Antibody Fv variants against a KH domain-containing protein

The starting design was an antibody Fv that sat against a helix and adjoining loop of a KH domain-containing protein, mainly through CDR-H2 and CDR-H3.

Target sequence: MRNFDNDTLRVITAFENITGTEVRDCICSETIYFLVSPGKIAMTIGKNGNNIKTAEKMLGKPIKVFEWAEDERELIRNLIIRAQKIELKDDKAIVTINQEDRGAIIGREGYNIKIIRELLVRNSNVKELKIVP

Starting design: VH: EVQLVQSGAEVKKPGSSVKVSCKASGGSIRNSSISWVRQAPGQGLEWMGGILPILGLINYAQKFQGRVTITADESTSTAYMELSSLRSEDTAVYYCARRGVRLRDPSDSWGQGTLVTVSS VL: NFMLTQPHSVSESPGKTVTISCTRSSGEINSGFVYWYQQRPGSAPTTVIYRGDKRPSGVPDRFSGSIDSSSNSASLTISGLKTEDEADYYCQSNDGGLGPWVFGGGTKLTVL

This is the structural model for those sequences.
Amino acid sequence: MRNFDNDTLRVITAFENITGTEVRDCICSETIYFLVSPGKIAMTIGKNGNNIKTAEKMLGKPIKVFEWAEDERELIRNLIIRAQKIELKDDKAIVTINQEDRGAIIGREGYNIKIIRELLVRNSNVKELKIVP
Amino acid sequence: EVQLVQSGAEVKKPGSSVKVSCKASGGSIRNSSISWVRQAPGQGLEWMGGILPILGLINYAQKFQGRVTITADESTSTAYMELSSLRSEDTAVYYCARRGVRLRDPSDSWGQGTLVTVSS
Amino acid sequence: NFMLTQPHSVSESPGKTVTISCTRSSGEINSGFVYWYQQRPGSAPTTVIYRGDKRPSGVPDRFSGSIDSSSNSASLTISGLKTEDEADYYCQSNDGGLGPWVFGGGTKLTVL
Repeated sequence: MRNFDNDTLRVITAFENITGTEVRDCICSETIYFLVSPGKIAMTIGKNGNNIKTAEKMLGKPIKVFEWAEDERELIRNLIIRAQKIELKDDKAIVTINQEDRGAIIGREGYNIKIIRELLVRNSNVKELKIVP
Repeated sequence: EVQLVQSGAEVKKPGSSVKVSCKASGGSIRNSSISWVRQAPGQGLEWMGGILPILGLINYAQKFQGRVTITADESTSTAYMELSSLRSEDTAVYYCARRGVRLRDPSDSWGQGTLVTVSS
Repeated sequence: NFMLTQPHSVSESPGKTVTISCTRSSGEINSGFVYWYQQRPGSAPTTVIYRGDKRPSGVPDRFSGSIDSSSNSASLTISGLKTEDEADYYCQSNDGGLGPWVFGGGTKLTVL
């Protein structure tokens, strides 16, 4: 069971109460990243995005939501939806993407991929994630 | 496991106030949603209000708005419910009920109940 | 603002199955989670079903909960009835996690 500091627990509590969806992990930065239980993405977003919009207003930050999965390959695909190829060997994952998607997946100064990598490492046996090209 | 222990029974006169305590052990009250529910003799359960300390949120049933005050003291892990301007129809057993703040925390618990008798 | 309606009483013999209904008057039953509480005479309530269909640790698997969107209702089903199941049963729901709690009127279960 994962322990969260008080600030993160407050964020998770608000999100779960607004969306009715169970949070498995949360990384709070300029954008709040949630990893939610399987099958809960639609409920998390809500009709016309109402749930996610309400959560963003209450929490004062943009929100990204990803679906947890037991299978490491499926988890990687959920975290990087536009991945073209996922290669897993031992504890290392190599994910192939289109060059045109690289900017969005990496994010400004590596912001997005840093957090995605942390979510993967915290929720699987994967220790290293590499994006190619 | 969170256990809730409530303060003892009270006998009150009409027009007075009562303050019932609900002490949590085995967990932090900050990580709890605490509701107050009463049950008049031979009657069903009636929600009075609740507090969610981690979000600083308090919600009262409209019937009791203006007469009920719900507070929490995190340092003592104790929630309180105060009901003012007591009437004979306020005679009831008053319960506190706890839910964990996380959806992954399935634990619920109820206090043993506090009998408040309002007699003229 | 809604009401939850339960039958006033139900009865059934040991070993049989009983179902207690909980019908929501307005709004959708799925707009909030449904809880079921058991209350024996002189005792505090205890939770037997949380979030529609889940059992807390220690509650026998003969207790089950279900949601029927078409009838806008929740149900508590107790199979293999035992005399110790004789109690009052309350459903409870609220709109969203922060809305006011609404209780059903309660159902007295008699095991004959």

All structures and binding outcomes here were computed, not measured. Numbering is sequential along each chain, and binder residues are marked heavy or light.

Heavy Ile54, Leu55 and Val101 converged on target Thr13, with light Leu98 farther along the helix at target Asn17. Heavy Leu103 lay against the loop, flanked by heavy Arg102 and Arg104, which formed salt bridges with target Glu16 and Glu22. Each design was compared with the parent sequence, the best one at that point.

The first design carried light Gly96→Asn, at a CDR-L3 position with no steady target contact. With this substitution, predicted binding improved. The asparagine made no lasting contact either, so the contacts did not explain the gain. It entered the parent sequence.

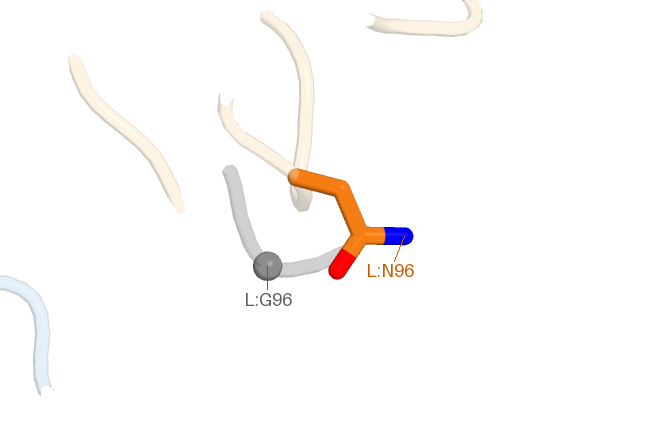
Light Gly96→Asn, with the old side chain gray and the new one orange; target residues, blue in close-ups, are too distant to appear. These views use one predicted model apiece and draw its polar contacts as dashes; only those that persist from model to model count as bonds in the text.

Next came heavy Arg30→Leu + Asn31→Leu + Arg102→Leu. The two CDR-H1 residues had grazed target Asn6 and Leu9, respectively. Heavy Arg102 had rested against target Leu9 and Ile12, paired with Glu16 and hydrogen-bonded to the Val23 backbone. Due to these substitutions, the modelled interaction was reinforced, and all were kept. Heavy Leu30 still grazed target Asn6, heavy Leu31 settled against target Leu9, and heavy Leu102 retained only target Ile12. Both salt bridges disappeared, including that of heavy Arg104. Nonpolar packing may have outweighed them, though no single substitution could be credited.

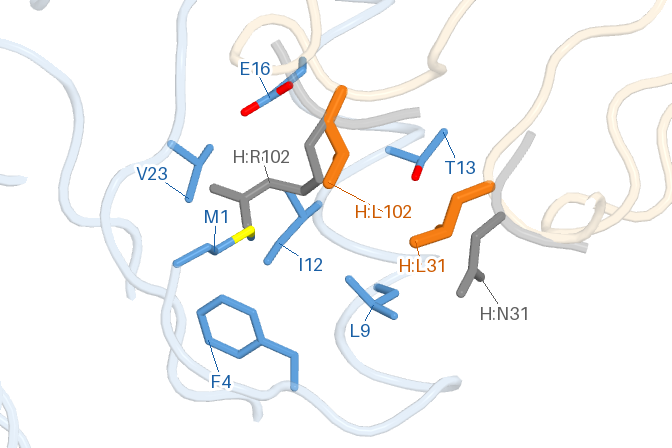
Heavy Arg102→Leu + Asn31→Leu beside target Leu9, Ile12, Glu16 and Val23.

Heavy Leu55→Ser changed a CDR-H2 residue that covered target Arg10, Thr13 and Ala14. If serine was introduced here, the prediction ran, binding would weaken sharply. No reliable pose emerged, and the design was dropped. A small polar side chain probably could not cover this stretch of helix.

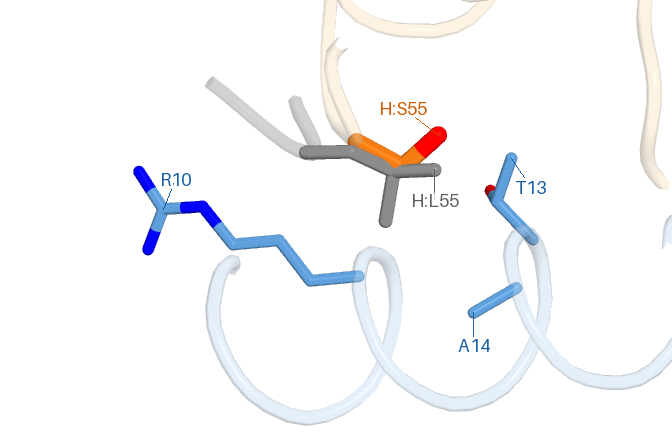
Heavy Leu55→Ser with target Arg10, Thr13 and Ala14.

Heavy Arg104→Leu replaced a CDR-H3 residue that by now leaned on target Met1. The outcome was a large predicted loss of binding, so the arginine stayed. The variant could not be placed with confidence. The salt bridge was already gone, but a positive charge may still have suited the acidic surface nearby.

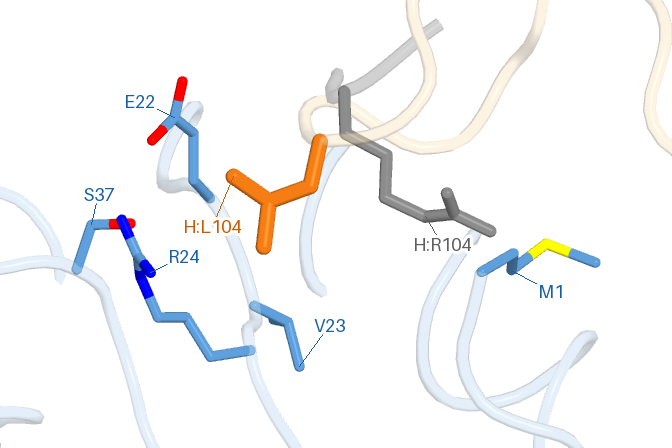
Heavy Arg104→Leu near target Met1, Glu22 and Arg24.

Heavy Leu52→Ile + Leu57→Ile altered two CDR-H2 residues that had no consistent contact with the target. Once this variant was adopted, the binder was predicted to bind far more tightly, and it became the parent sequence. Heavy Ile57 just brushed target Met58, while heavy Ile52 stayed out of contact. That hardly explained the gain; branching nearer the backbone may have steadied the loop, through either substitution or both.

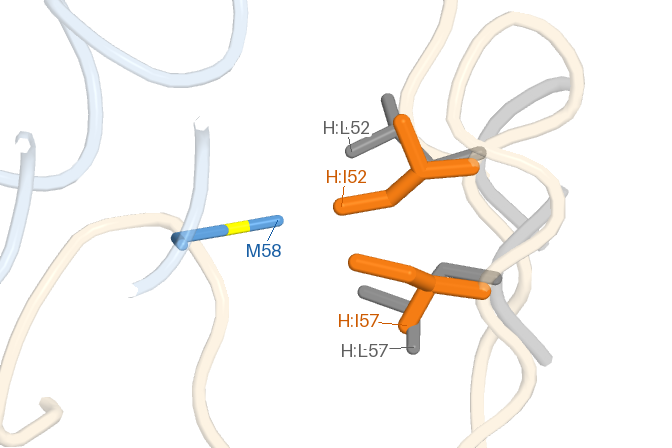
Heavy Leu52→Ile + Leu57→Ile with target Met58.

Heavy Val101→Tyr + light Leu98→Phe introduced two aromatic rings. The valine had touched target Thr13 and bonded through its backbone to target Asn17, while the leucine lay against target Asn17, Ile18 and Met58. The likely effect was much weaker computed binding, and neither was kept. There was no dependable pose to inspect, but either ring might have crowded the helix.

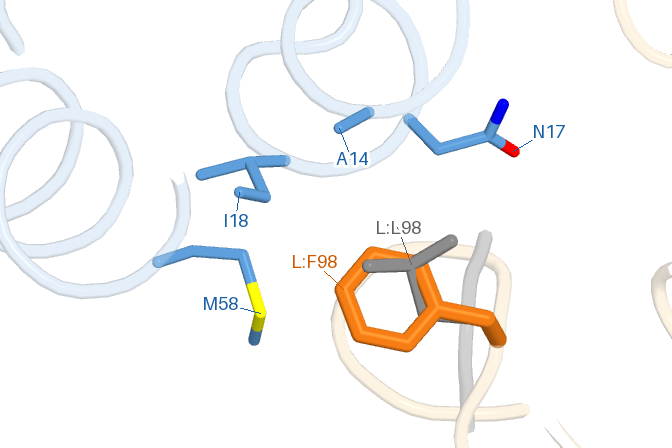
Light Leu98→Phe among target Ala14, Asn17, Ile18 and Met58.

Light Gly97→Ala added a methyl group to a residue joined to target Asn17 by a hydrogen bond between backbones. Here predicted binding suffered, and glycine was retained. Alanine only skimmed target Asn17, and heavy Val101 lost its bond to that residue too. Heavy Leu55 left target Arg10, and light Phe33 left target Gly20. The turn perhaps depended on glycine's small size or backbone freedom.

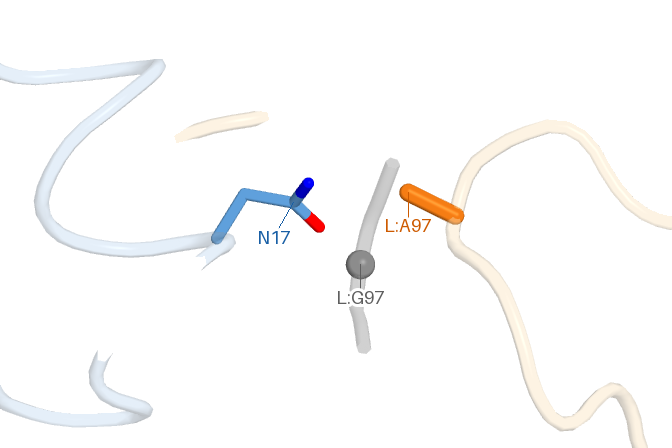
Light Gly97→Ala beside target Asn17.

The next design combined heavy Ile54→Trp + heavy Arg104→Ile + light Leu98→Ile. Heavy Ile54 had spanned target Leu9, Arg10 and Thr13; the arginine had touched target Met1, and the leucine target Asn17, Ile18 and Met58. Due to these changes, the modelled interaction was badly undermined, and the parent sequence stood. The binder took a different pose, with heavy Trp54 on target Arg10 and Ala14, heavy Ile104 on target Leu9, and light Ile98 bonded backbone to backbone with target Asn17. Tryptophan's bulk may have contributed, but it was not tested alone.

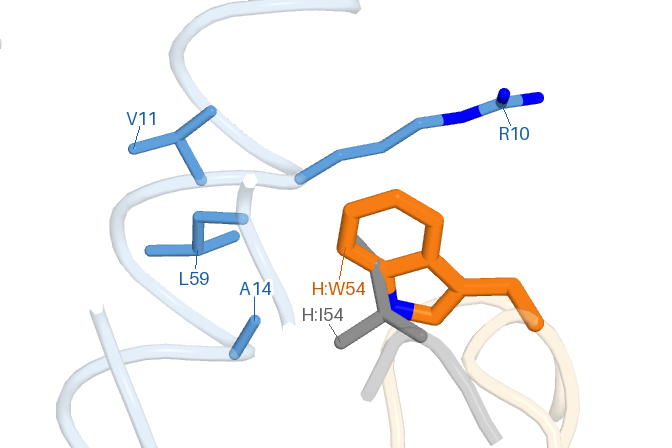
Heavy Ile54→Trp with target Arg10, Val11, Ala14 and Leu59, the old binder overlaid on the new pose.

Heavy Ile54→Val + heavy Leu102→Ile + light Asn96→Ser shortened the same helix contact, reshaped the residue on target Ile12, and replaced one that now grazed target Asn17 and Ile18. If these were introduced together, binding was expected to weaken greatly, so none was kept. No trustworthy pose was found. Several small losses of fit may have added up.

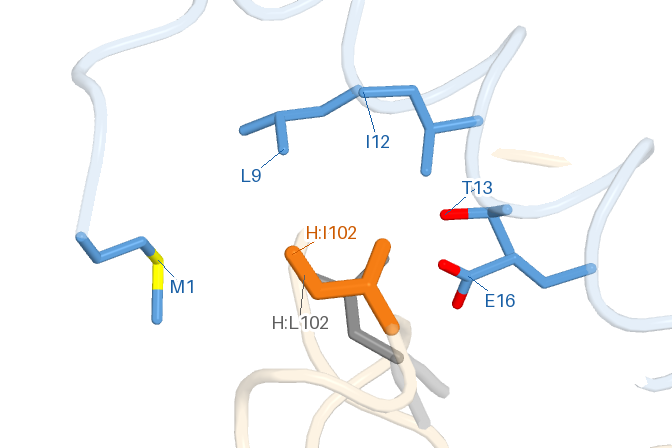
Heavy Leu102→Ile with target Leu9, Ile12, Thr13 and Glu16.

Heavy Ile54→Tyr + heavy Leu103→Phe + light Phe33→Ile changed that helix contact along with the residues facing the target loop. Heavy Leu103 had nestled against target Glu16, Gly20, Thr21 and Glu22, its backbone bonded to Glu16, and light Phe33 had covered target Gly20. The outcome was a steep loss of predicted binding, and the design was set aside. With the pose uncertain, poor shape matching was only a plausible cause.

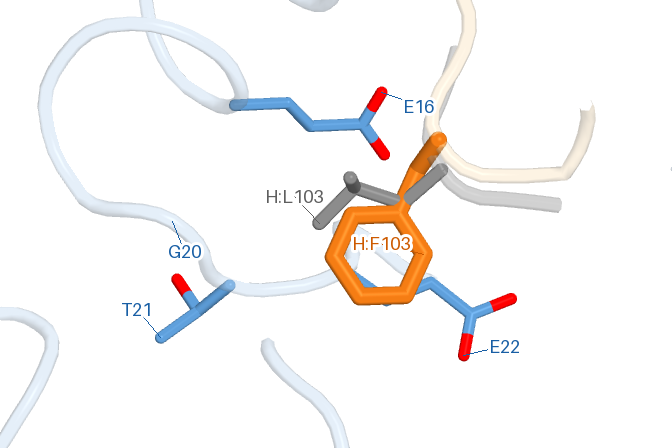
Heavy Leu103→Phe with target Glu16, Gly20, Thr21 and Glu22.

In heavy Leu30→Val + heavy Leu55→Val + light Leu98→Tyr, the first leucine had brushed target Asn6, the second covered target Arg10, Thr13 and Ala14, and the third met target Asn17, Ile18 and Met58. Once so altered, the binder was predicted to bind much more loosely, and the leucines stayed. Heavy Val30 had no steady contact, heavy Val55 kept only target Thr13, and light Tyr98 only target Asn17. Heavy Ile54 gained target Asn6, but heavy Val101 lost its hydrogen bond, and heavy Leu102 and light Phe33 their packing. Thinner coverage of the helix probably contributed.

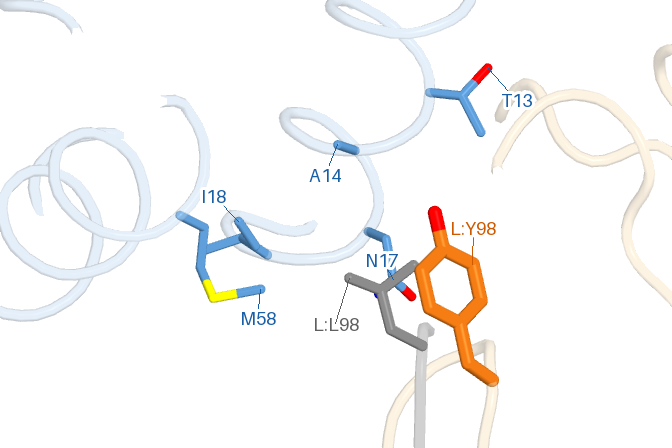
Light Leu98→Tyr near target Asn17, Ile18 and Met58.

Light Asn96→Tyr + Leu98→Ile changed the asparagine skimming target Asn17 and Ile18 and the leucine resting on both and on target Met58. The likely effect was weaker modelled binding, so the pair was not carried forward. Light Tyr96 took over target Ile18, while light Ile98 held target Asn17 and Met58. However, light Gly97 lost its backbone bond and heavy Leu102 left target Ile12, which may have cost more than the ring supplied.

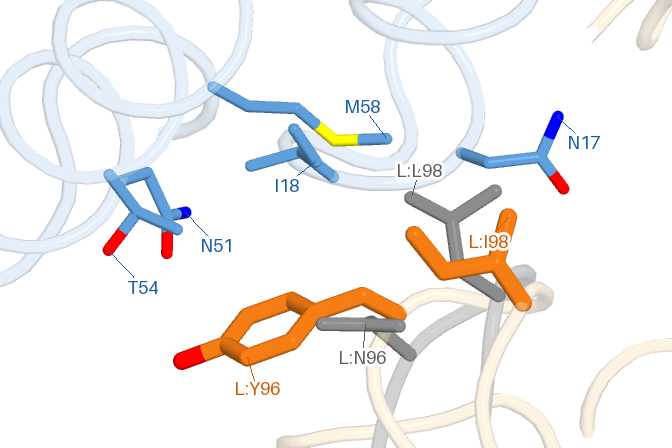
Light Asn96→Tyr + Leu98→Ile with target Asn17, Ile18 and Met58.

Heavy Val101→Tyr was then tested alone, at the residue contacting target Thr13 and Asn17. On this substitution, predicted binding suffered severely, and valine remained. Again no reliable pose formed, suggesting too little room for a ring. This change was enough to account for the earlier paired loss, leaving the effect of light Leu98→Phe unknown.

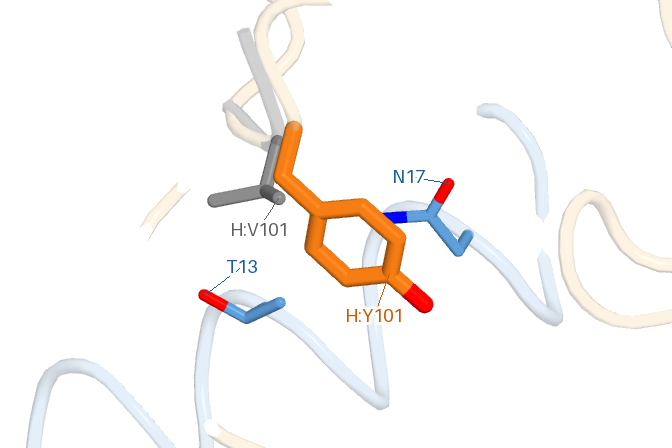
Heavy Val101→Tyr beside target Thr13 and Asn17.

Heavy Gly56→Asp + Arg99→Gln made the binder more negative at two positions lacking steady target contacts. Due to the pair, the computed interaction was undermined, and neither was kept. The new residues also stayed clear of the target, yet light Phe33 left target Gly20, light Leu98 left target Ile18, and light Gly97 lost its backbone bond. An indirect effect of charge or loop shape seemed likely.

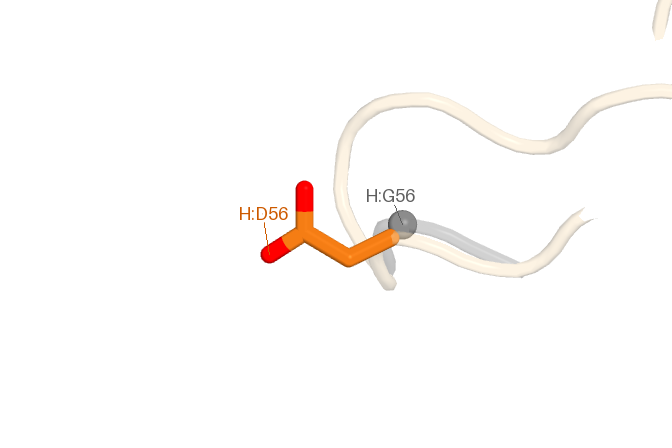
Heavy Gly56→Asp, with no target residue near enough to draw.

Heavy Ile54→Asn + Ile57→Val replaced the side chain on target Leu9, Arg10 and Thr13 and trimmed the one brushing target Met58. If both were introduced, binding was predicted to weaken, so the parent sequence stood. Heavy Val57 still brushed target Met58. Heavy Asn54 kept target Arg10 and hydrogen-bonded to target Thr13 but lost target Leu9, suggesting that a polar bond did not repay the lost nonpolar packing.

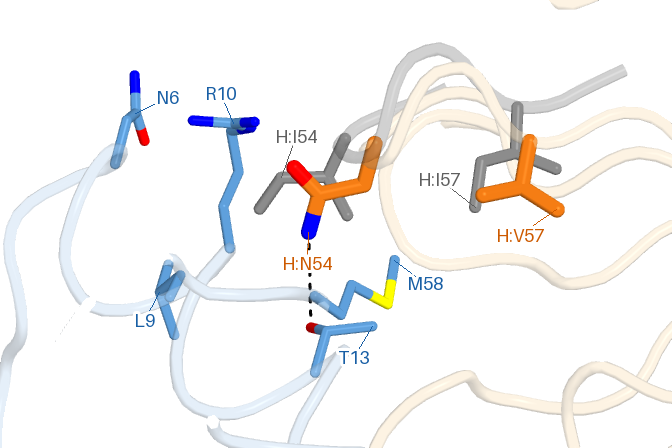
Heavy Ile54→Asn + Ile57→Val with target Leu9, Arg10, Thr13 and Met58.

The best design overall combined light Gly96→Asn with heavy Arg30→Leu + Asn31→Leu + Leu52→Ile + Leu57→Ile + Arg102→Leu. Its predicted binding was far better than that of the starting design, with moderate confidence in the modelled interface.

Final design: VH: EVQLVQSGAEVKKPGSSVKVSCKASGGSILLSSISWVRQAPGQGLEWMGGIIPILGIINYAQKFQGRVTITADESTSTAYMELSSLRSEDTAVYYCARRGVLLRDPSDSWGQGTLVTVSS VL: NFMLTQPHSVSESPGKTVTISCTRSSGEINSGFVYWYQQRPGSAPTTVIYRGDKRPSGVPDRFSGSIDSSSNSASLTISGLKTEDEADYYCQSNDNGLGPWVFGGGTKLTVL

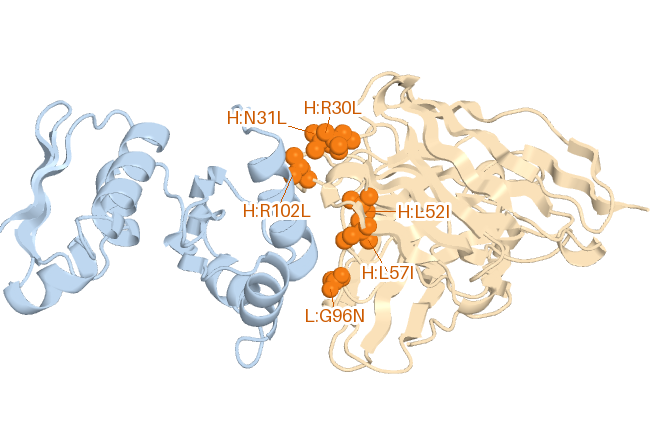
The final complex, target pale blue and binder pale orange, with side chains that differ from the start as orange spheres.

The predictions favored medium-sized aliphatic side chains along the target helix: heavy Leu31, Ile54, Leu55, Val101 and Leu102 over target Leu9, Arg10, Ile12, Thr13 and Ala14, and light Leu98 at target Asn17, Ile18 and Met58. Heavy Leu103 and light Phe33 covered the loop around target Gly20. Hydrogen bonds came from the binder's backbone, heavy Leu103 reaching target Glu16, and heavy Val101 and light Gly97 reaching target Asn17. The starting salt bridges were dispensable, although heavy position 104 preferred arginine to leucine. The heavy Ile52 and Ile57 pair and light Asn96 were favored despite little direct contact.

The clearest things to avoid, each tested alone, were serine at heavy 55, tyrosine at heavy 101, leucine at heavy 104 and alanine at light 97. Every design replacing heavy Ile54 or light Leu98 also lost predicted binding, though always alongside other substitutions, so isoleucine and leucine remained the best-supported choices there.